Recognition of MESH1 by a helical minibinder

A leucine on one helix of the target lies among side chains from the first and third helices of a 63-residue minibinder. The target is the guanosine-3',5'-bis(diphosphate) 3'-pyrophosphohydrolase MESH1. All structures and binding changes described here are computed predictions, with no laboratory measurement behind them.

Target sequence: MDSDAALLLEAADFAAFKHRDQRRKDTNSTPYINHPIGVARILSHEGGVTDIKVLQAALLHDTVEDTDTTLEELEAKFGEAVAGIVREVTDDKSLPKQERKRLQVEHAPHCSPQAKLVKLADKLYNLRDLNRCTPVGQLSLV

Starting binder: SPFERLARAFNEEFREMVRMVASMAGLPPTDKKKVRAAAPDVFDGETADQVSDEFDFAAWLNQ

Predicted starting complex, target first:
């Protein structure tokens, strides 16, 4: 039986590799991996979440959406529960942006409690990122 | 619960964003329509795609 620390490191290592060439759009060009780590940290540190599958899903939540990772690859490596949570939080980028937003609102009440936690932590991380001086320095007031 | 804690944190952070934009634009933070219109890149642009607009995501998820 793998320890929780080993399971977290396995997901973090996988995500770090998949995101290795990606950067956040901030003044420091922060490596993208900081986002999924930050989302998982919000869940554990501020939310008190201890469910390792939820924390792994948070670490992996952008791999299908933003890399060449497939849900089948995630299921093979991390199991059905983790892959299922990632599926629930992954947008269909073949759709127009406004349709994706509408579907997100429409479907969120029906997603699992675990997916709701990951979605909320993701939104909180991004909102905090917007509130930092970096987004203000790029702000264009009318 | 974890969800309630994070939802409260989200709502507090959103209010802080509105106050920050209002202060920079010289607008009262209670006039959310004008505040949103003053910073479309923040509230309506590509950056906002990662954050809910005026929809209270946390309250809706608690229904």
């Amino acid at each position: 039986m793998d320890s929780d620390a080993a399971l977290l490191l396995e997901a973090a290592d996988f995500a770090a590799f998949k995101h290795r060439d990606q950067r956040r759009k901030d003044t420091n060009s922060t490596p993208y991996i900081n986002h999924p780590i930050g989302v998982a940290r919000i869940l554990s540190h501020e939310g008190g979440v201890t469910d390792i599958k939820v924390l792994q899903a948070a670490l992996l939540h952008d791999t299908v959406e933003d890399t060449d990772t497939t849900l089948e690859e995630l299921e093979a490596k991390f199991g059905e529960a983790v892959a299922g949570i990632v599926r629930e939080v992954t947008d269909d980028k073949s759709l127009p942006k406004q349709e994706r937003k509408r579907l997100q609102v429409e479907h969120a009440p029906h997603c699992s409690p675990q997916a709701k936690l990951v979605k909320l932590a993701d939104k909180l991380y991004n909102l905090r990122d917007l509130n930092r001086c970096t987004p203000v320095g790029q702000l264009s007031l009318v | 619960s974890p969800f309630e804690r994070l939802a409260r944190a989200f709502n507090e952070e959103f209010r802080e964003m509105v106050r920050m934009v209002a202060s920079m634009a010289g607008l009262p933070p209670t006039d959310k329509k004008k505040v949103r219109a003053a910073a479309p890149d923040v509230f309506d642009g590509e950056t906002a795609d990662q954050v809910s607009d005026e929809f209270d995501f946390a309250a809706w998820l608690n229904q």

That leucine is target Leu120, and its neighbours in the starting complex are binder Phe3, Leu6, Phe10 and Phe57. The binder's first helix continues past target Leu124 and Leu127 toward Arg128 and Asn131. Each mutant is made from the best design so far and compared with it, beginning with the starting binder.

With Leu6Met and Phe10Met, the binder may well bind the target less avidly, according to the prediction. Binder Leu6 lies against target Ile42, Glu46, Gly47 and Leu120, and methionine exchanges Glu46 and Gly47 for Leu43, Ala121 and Leu124. Binder Phe10 spans target Leu120, Lys123, Leu124 and Leu127, whereas Met10 reaches only Lys123 and Leu124. Binder Trp60 also leaves target Pro109. A flexible chain probably covers these leucines less well than a ring, though either substitution could be responsible. Neither is kept.

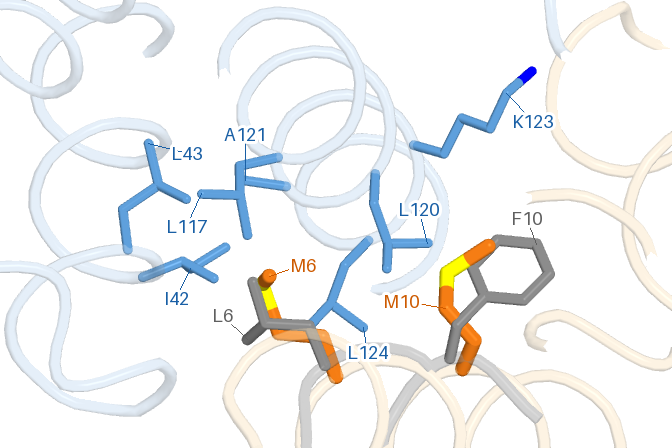
Leu6Met and Phe10Met near target Ile42, Leu120, Lys123 and Leu124, with old side chains gray, new ones orange and target residues blue. Only one of the repeated predictions is pictured each time, with dashes for its possible hydrogen bonds; the text counts only contacts that most of the models share.

For Leu6Lys with Phe57Leu, the predicted binding outlook is strongly negative, and the pair is dropped. The mutant cannot be placed reliably, so any explanation rests on the old contacts. Lysine would bring a charge beside target Ile42 and Leu120, where shedding its water is likely to be costly. Leucine removes the third-helix ring that rested on target Leu120 and Lys123.

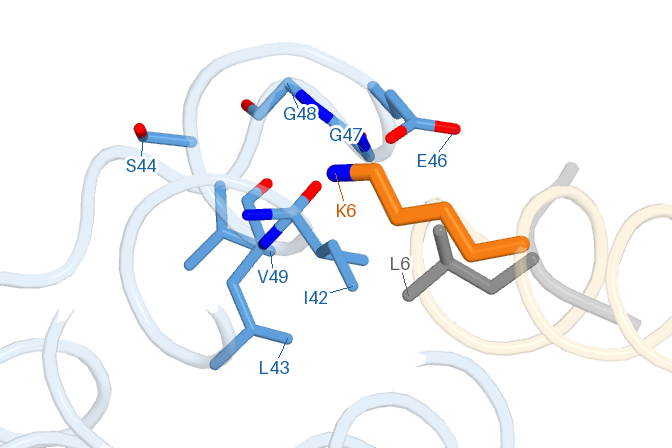
Leu6Lys laid onto the earlier pose, near target Ile42, Leu43, Glu46 and Gly47.

With Pro2Tyr and Thr47Trp, the mutant likely ranks below the best design so far in predicted binding and is set aside. Binder Pro2 sits against target Gly47 and Val49, while Thr47, in the binder's third helix, has no lasting partner. The mutant's placement is uncertain. Proline may suit the start of the first helix, or either large ring may be hard to accommodate.

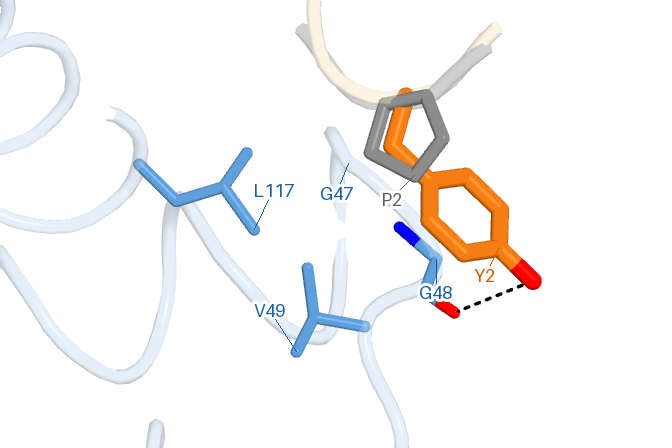
Pro2Tyr beside target Gly47, Gly48, Val49 and Leu117.

With Ala25Pro and Ala38Arg, the modelled association seems to hold. Binder position 25, in the first helix, makes no persistent contact before or after. In the second helix, position 38 loses its backbone hydrogen bond to target Val142. The binder also shifts, and its Ala9 parts from target Leu124. These contacts appear dispensable, but without a gain the substitutions are not carried forward.

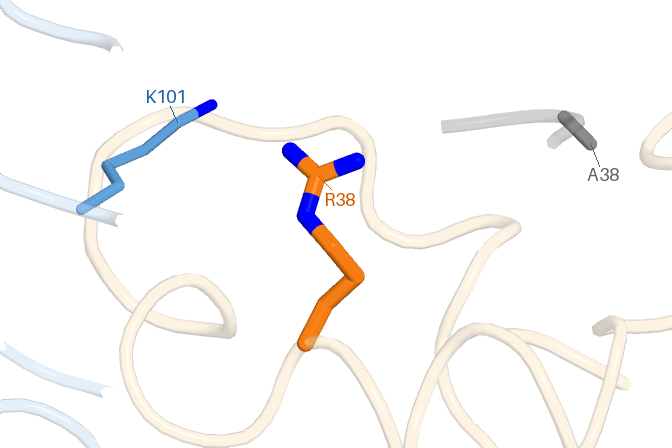
Ala38Arg with target Lys101, the old binder laid onto the new pose.

Carrying Met20Phe and Ser52Trp, the binder is now expected to bind less readily. Binder Met20 grazes target Leu130 and Asn131, and phenylalanine merely brushes Thr134 and Leu139 instead. Position 52, in the third helix, finds no regular partner with either side chain. The binder moves, separating its Leu6 from target Ile42 and its Met24 from target Leu139, and its Glu13 loses a backbone hydrogen bond with target Asn131. The added bulk seems to disturb the fit for little return, and the mutant is discarded.

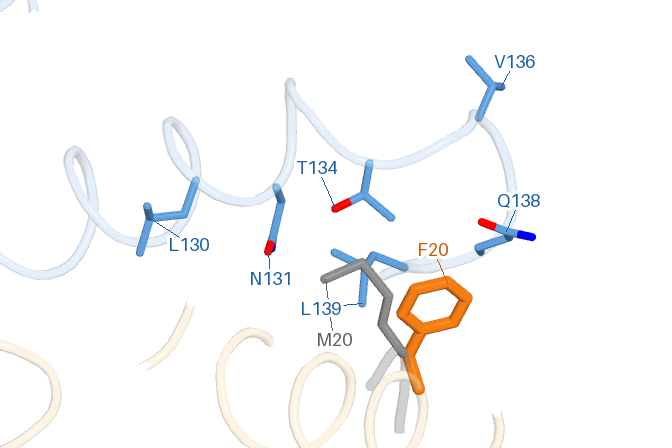
Met20Phe among target Leu130, Asn131, Thr134 and Leu139.

With Arg5Ile and Phe10Arg, the modelled binder may well bind far less avidly, and neither is retained. Binder Arg5 donates hydrogen bonds to the backbone of target Glu46 and Gly47, which an isoleucine side chain cannot do. Arginine at position 10 would put a positive charge among the target's leucines and next to its Lys123. That mismatch is a plausible cause, but no dependable structure emerges to confirm it.

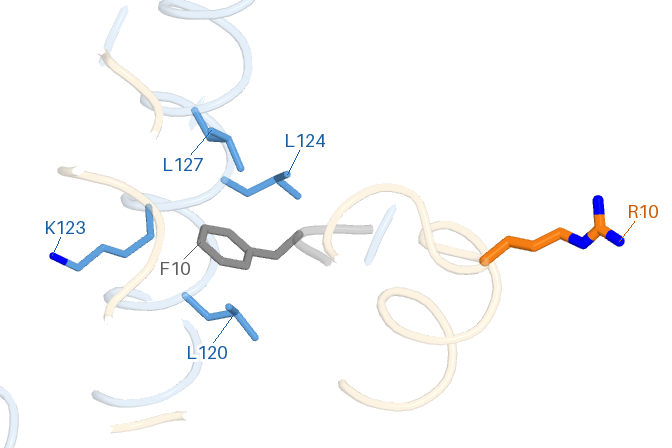
Phe10Arg laid onto the earlier pose, with target Leu120, Lys123, Leu124 and Leu127.

For Phe3Ala with Leu6Gly, the computed binding outlook is strongly negative, so the starting binder remains the reference. Binder Phe3 covers target Lys116, Leu117 and Leu120, adjoining the patch under binder Leu6. The mutant has no well-defined position on the target. Together the substitutions probably remove too much nonpolar surface, and glycine may also loosen the helix.

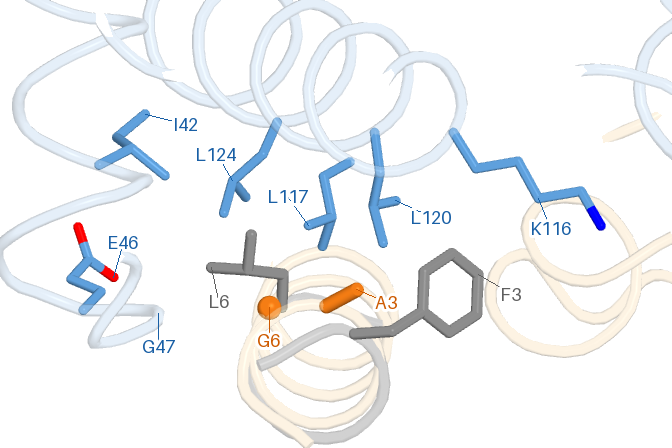
Phe3Ala and Leu6Gly laid onto the earlier pose, near target Ile42, Lys116, Leu117 and Leu120.

With Ala38Glu and Asp49Thr, the mutant likely ranks alongside the best design so far in predicted binding and is not adopted. Binder position 38 again loses its backbone hydrogen bond to target Val142, and position 49 gives up a salt bridge to target Lys101. Ion pairs must compete with water, which may explain why this one is so easily spared.

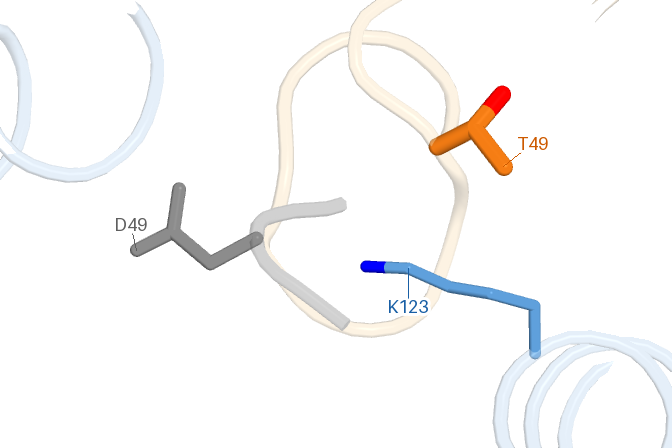
Asp49Thr with target Lys123, the old binder laid onto the new pose.

With Phe10Tyr and Glu16Gln, the predicted association seems to improve, and this mutant becomes the best design so far. Binder Tyr10 covers target Leu120, Lys123, Leu124 and Leu127 just as phenylalanine does, and Gln16, like the glutamate before it, only skims target Asn131. The contacts therefore do not explain the gain. One substitution adds a hydroxyl while preserving the ring, the other removes a negative charge, and either might help.

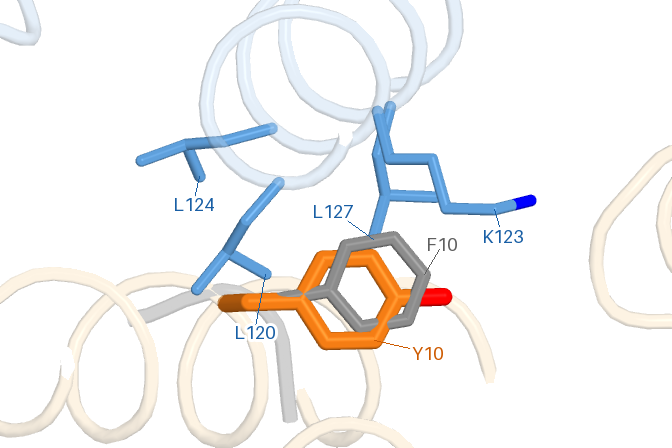
Phe10Tyr against target Leu120, Lys123, Leu124 and Leu127.

Given Arg5His and Glu46Gln, the binder is predicted to bind as before, and the pair is left behind. Binder Arg5's hydrogen bond to the backbone of target Gly47 gives way to a faint histidine contact with target Glu46. The binder's own Glu46, in the third helix, forms a salt bridge with target Lys123, which the neutral glutamine hardly reaches. Binder Glu13 also slips off target Leu124. Neither polar link seems essential.

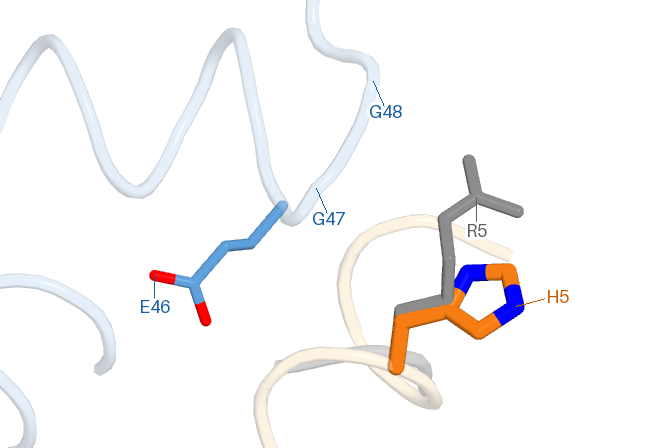
Arg5His beside target Glu46, Gly47 and Gly48.

With Arg5Leu and Met24Asn, the modelled binder may well bind just as before. Binder Leu5 leans on target Gly47 in place of the hydrogen bond. The shorter, polar Asn24 abandons methionine's contacts with target Val136, Leu139 and Leu141, and binder Ala38 loses its bond to target Val142. This outlying nonpolar patch apparently contributes little. The substitutions are not kept.

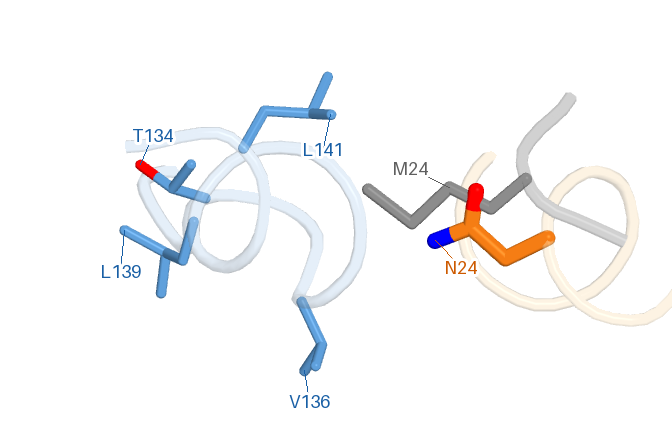
Met24Asn near target Thr134, Val136, Leu139 and Leu141.

For Glu13Lys with Met20Trp, the predicted binding outlook is likely neutral, and the best design so far stands. Reversing the charge at binder position 13 removes a salt bridge to target Arg128, yet lysine still lies along target Leu127 and Arg128 and hydrogen-bonds to Asn131. Binder Trp20 gains a contact with target Pro135, while binder Met17 and Ala38 lose theirs with target Leu130 and Val142, respectively. Either the salt bridge matters little or the gains and losses cancel.

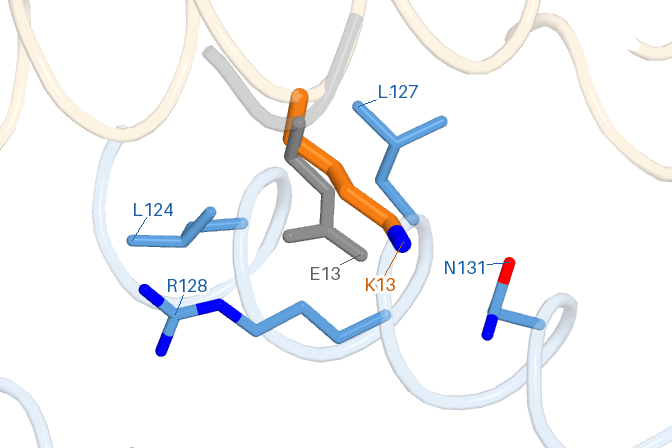
Glu13Lys with target Leu124, Leu127, Arg128 and Asn131.

With Glu13Ser and Met20Arg, the mutant likely ranks level with the best design so far in computed binding and does not replace it. Binder Ser13 retains the contact with target Leu127 and the backbone hydrogen bond with Asn131, but no longer reaches Leu124 or Arg128. Binder Arg20 hydrogen-bonds to the backbone of target Asn131, where methionine had only a glancing contact, and binder Ala38 again releases target Val142. The new bond may offset the losses.

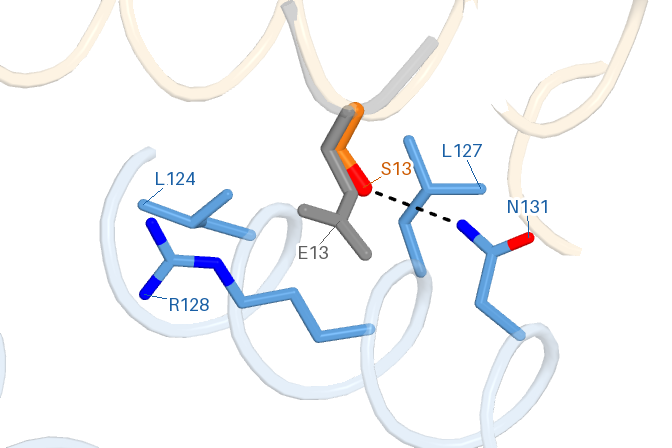
Glu13Ser with target Leu124, Leu127, Arg128 and Asn131.

With Met20Arg and Glu54Phe, the predicted association seems to improve greatly, and both are carried forward. Binder Glu54, in the third helix, has no stable partner, but phenylalanine settles against target Asn126, Leu127 and Leu130. Binder Arg20 donates a hydrogen bond to the backbone of that same Leu130. As the binder shifts, its Glu13 gains a salt bridge to target Arg132, its Gln16 closes on target Asn131, and its Glu46 meets target Lys25. In exchange, binder Phe14, Met17 and Ala38 part from target Leu127, Asn131 and Val142, respectively. Covering leucines with a ring and satisfying a backbone carbonyl could both contribute.

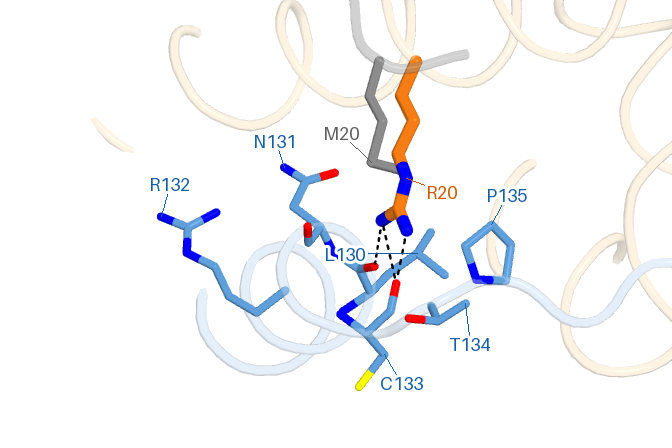
Met20Arg beside target Leu130, Asn131, Arg132 and Pro135.

Bearing Ala9Trp and Arg20Ala, the binder is expected to bind as before, and neither is adopted. Binder Trp9 touches target Leu124, as alanine does. Ala20 trades the hydrogen bond to target Leu130 for a contact with Val136. Binder Glu13 loses its bridge to target Arg132, and binder Glu46 fits less closely against target Lys25. Arg20 thus seems dispensable, at least with Trp9 and Phe54 present.

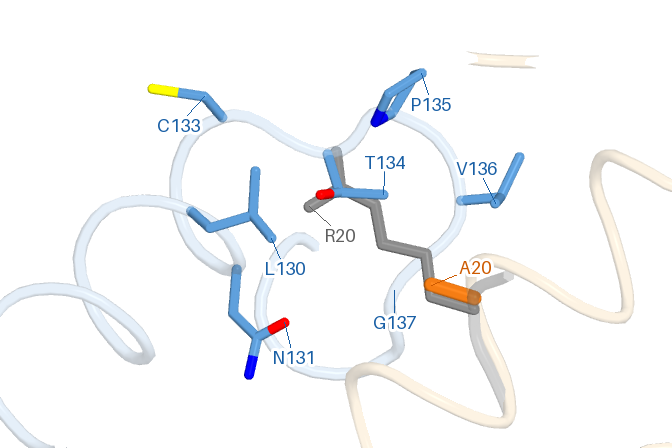
Arg20Ala near target Leu130, Asn131, Pro135 and Val136.

With Gln16Tyr and Phe57Gln, the prediction is that the binder may well bind far less avidly, and the mutant is rejected. Binder Tyr16 keeps the contact with target Asn131, but Gln57 loses the ring's hold on target Leu120 and Lys123. The binder shifts and its Glu46 separates from target Lys25. New contacts from binder Met17, Arg20 and Met24 to target Asn131, Thr134 and Val136 do not compensate. Losing the ring is a plausible cause, though it is not tested alone.

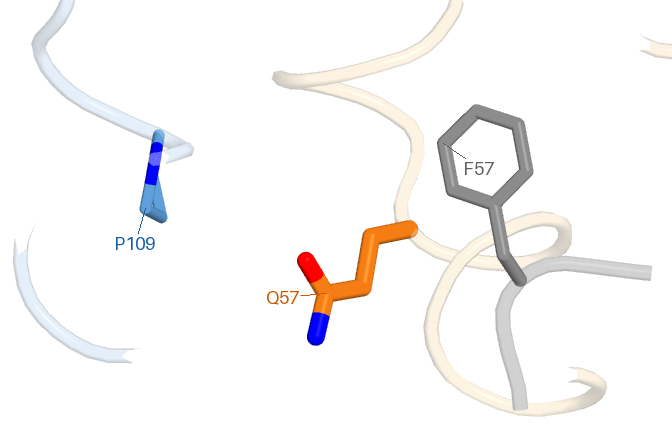
Phe57Gln with target Pro109, the old binder laid onto the new pose.

With Leu6Ile and Gln16His, the mutant likely ranks alongside the best design so far in predicted affinity and is not retained. Binder Ile6 still meets target Ile42, Gly47 and Leu120, exchanging Glu46 for Leu43. Binder His16 only brushes target Asn131, and binder Ala9 leaves target Leu124. A differently branched hydrocarbon seems to serve equally well at position 6.

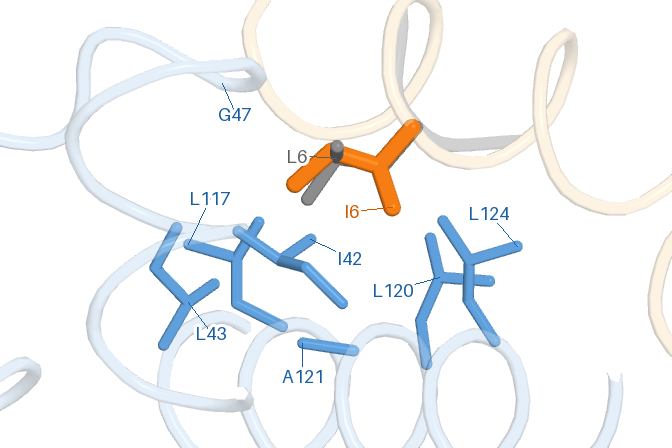
Leu6Ile among target Ile42, Leu43, Gly47 and Leu120.

With Leu6Val and Asp53Lys, the computed association seems to hold, leaving the best design so far unchanged. The smaller binder Val6 keeps only target Leu120, and Lys53 forfeits the aspartate's salt bridge to target Lys101. Binder Ala9 loses target Leu124, binder Glu13 loses its bridge to target Arg132, and binder Glu46 sits less snugly on target Lys25. A nonpolar contact with Leu120 may be enough at position 6, and these salt bridges again appear expendable.

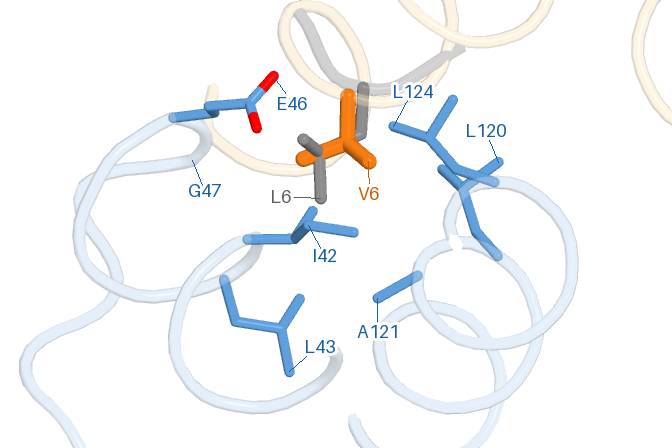
Leu6Val among target Ile42, Glu46, Gly47 and Leu120.

The best design overall carries Phe10Tyr, Glu16Gln, Met20Arg and Glu54Phe. It is predicted to bind far better than the starting binder, through a confidently modelled interface.

Final binder: SPFERLARAYNEEFRQMVRRVASMAGLPPTDKKKVRAAAPDVFDGETADQVSDFFDFAAWLNQ

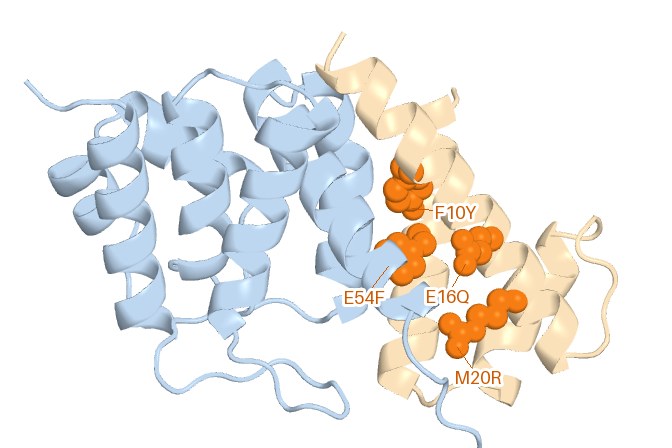
The final complex, with the target pale blue, the binder pale orange and the side chains that differ from the start as orange spheres.

The predictions favor a binder that covers target Leu120, Leu124, Leu127 and Leu130 from two helices. On the first, they favor a large nonpolar residue such as phenylalanine at position 3, a branched aliphatic residue at 6, and an aromatic ring at 10, tyrosine in the best design. On the third, they favor phenylalanine at 54 and 57. Because substitutions come in pairs, each assignment is an inference.

Gln16 and Arg20 accompany the predicted gains, but both can be replaced without evident cost, as can the residues at binder positions 5, 13, 24 and 38. Individual salt bridges appear to count for little. The predictions disfavor designs that put a positive charge at 6 or 10, strip the side chains from 3 and 6, or give up the ring at 10 or 57.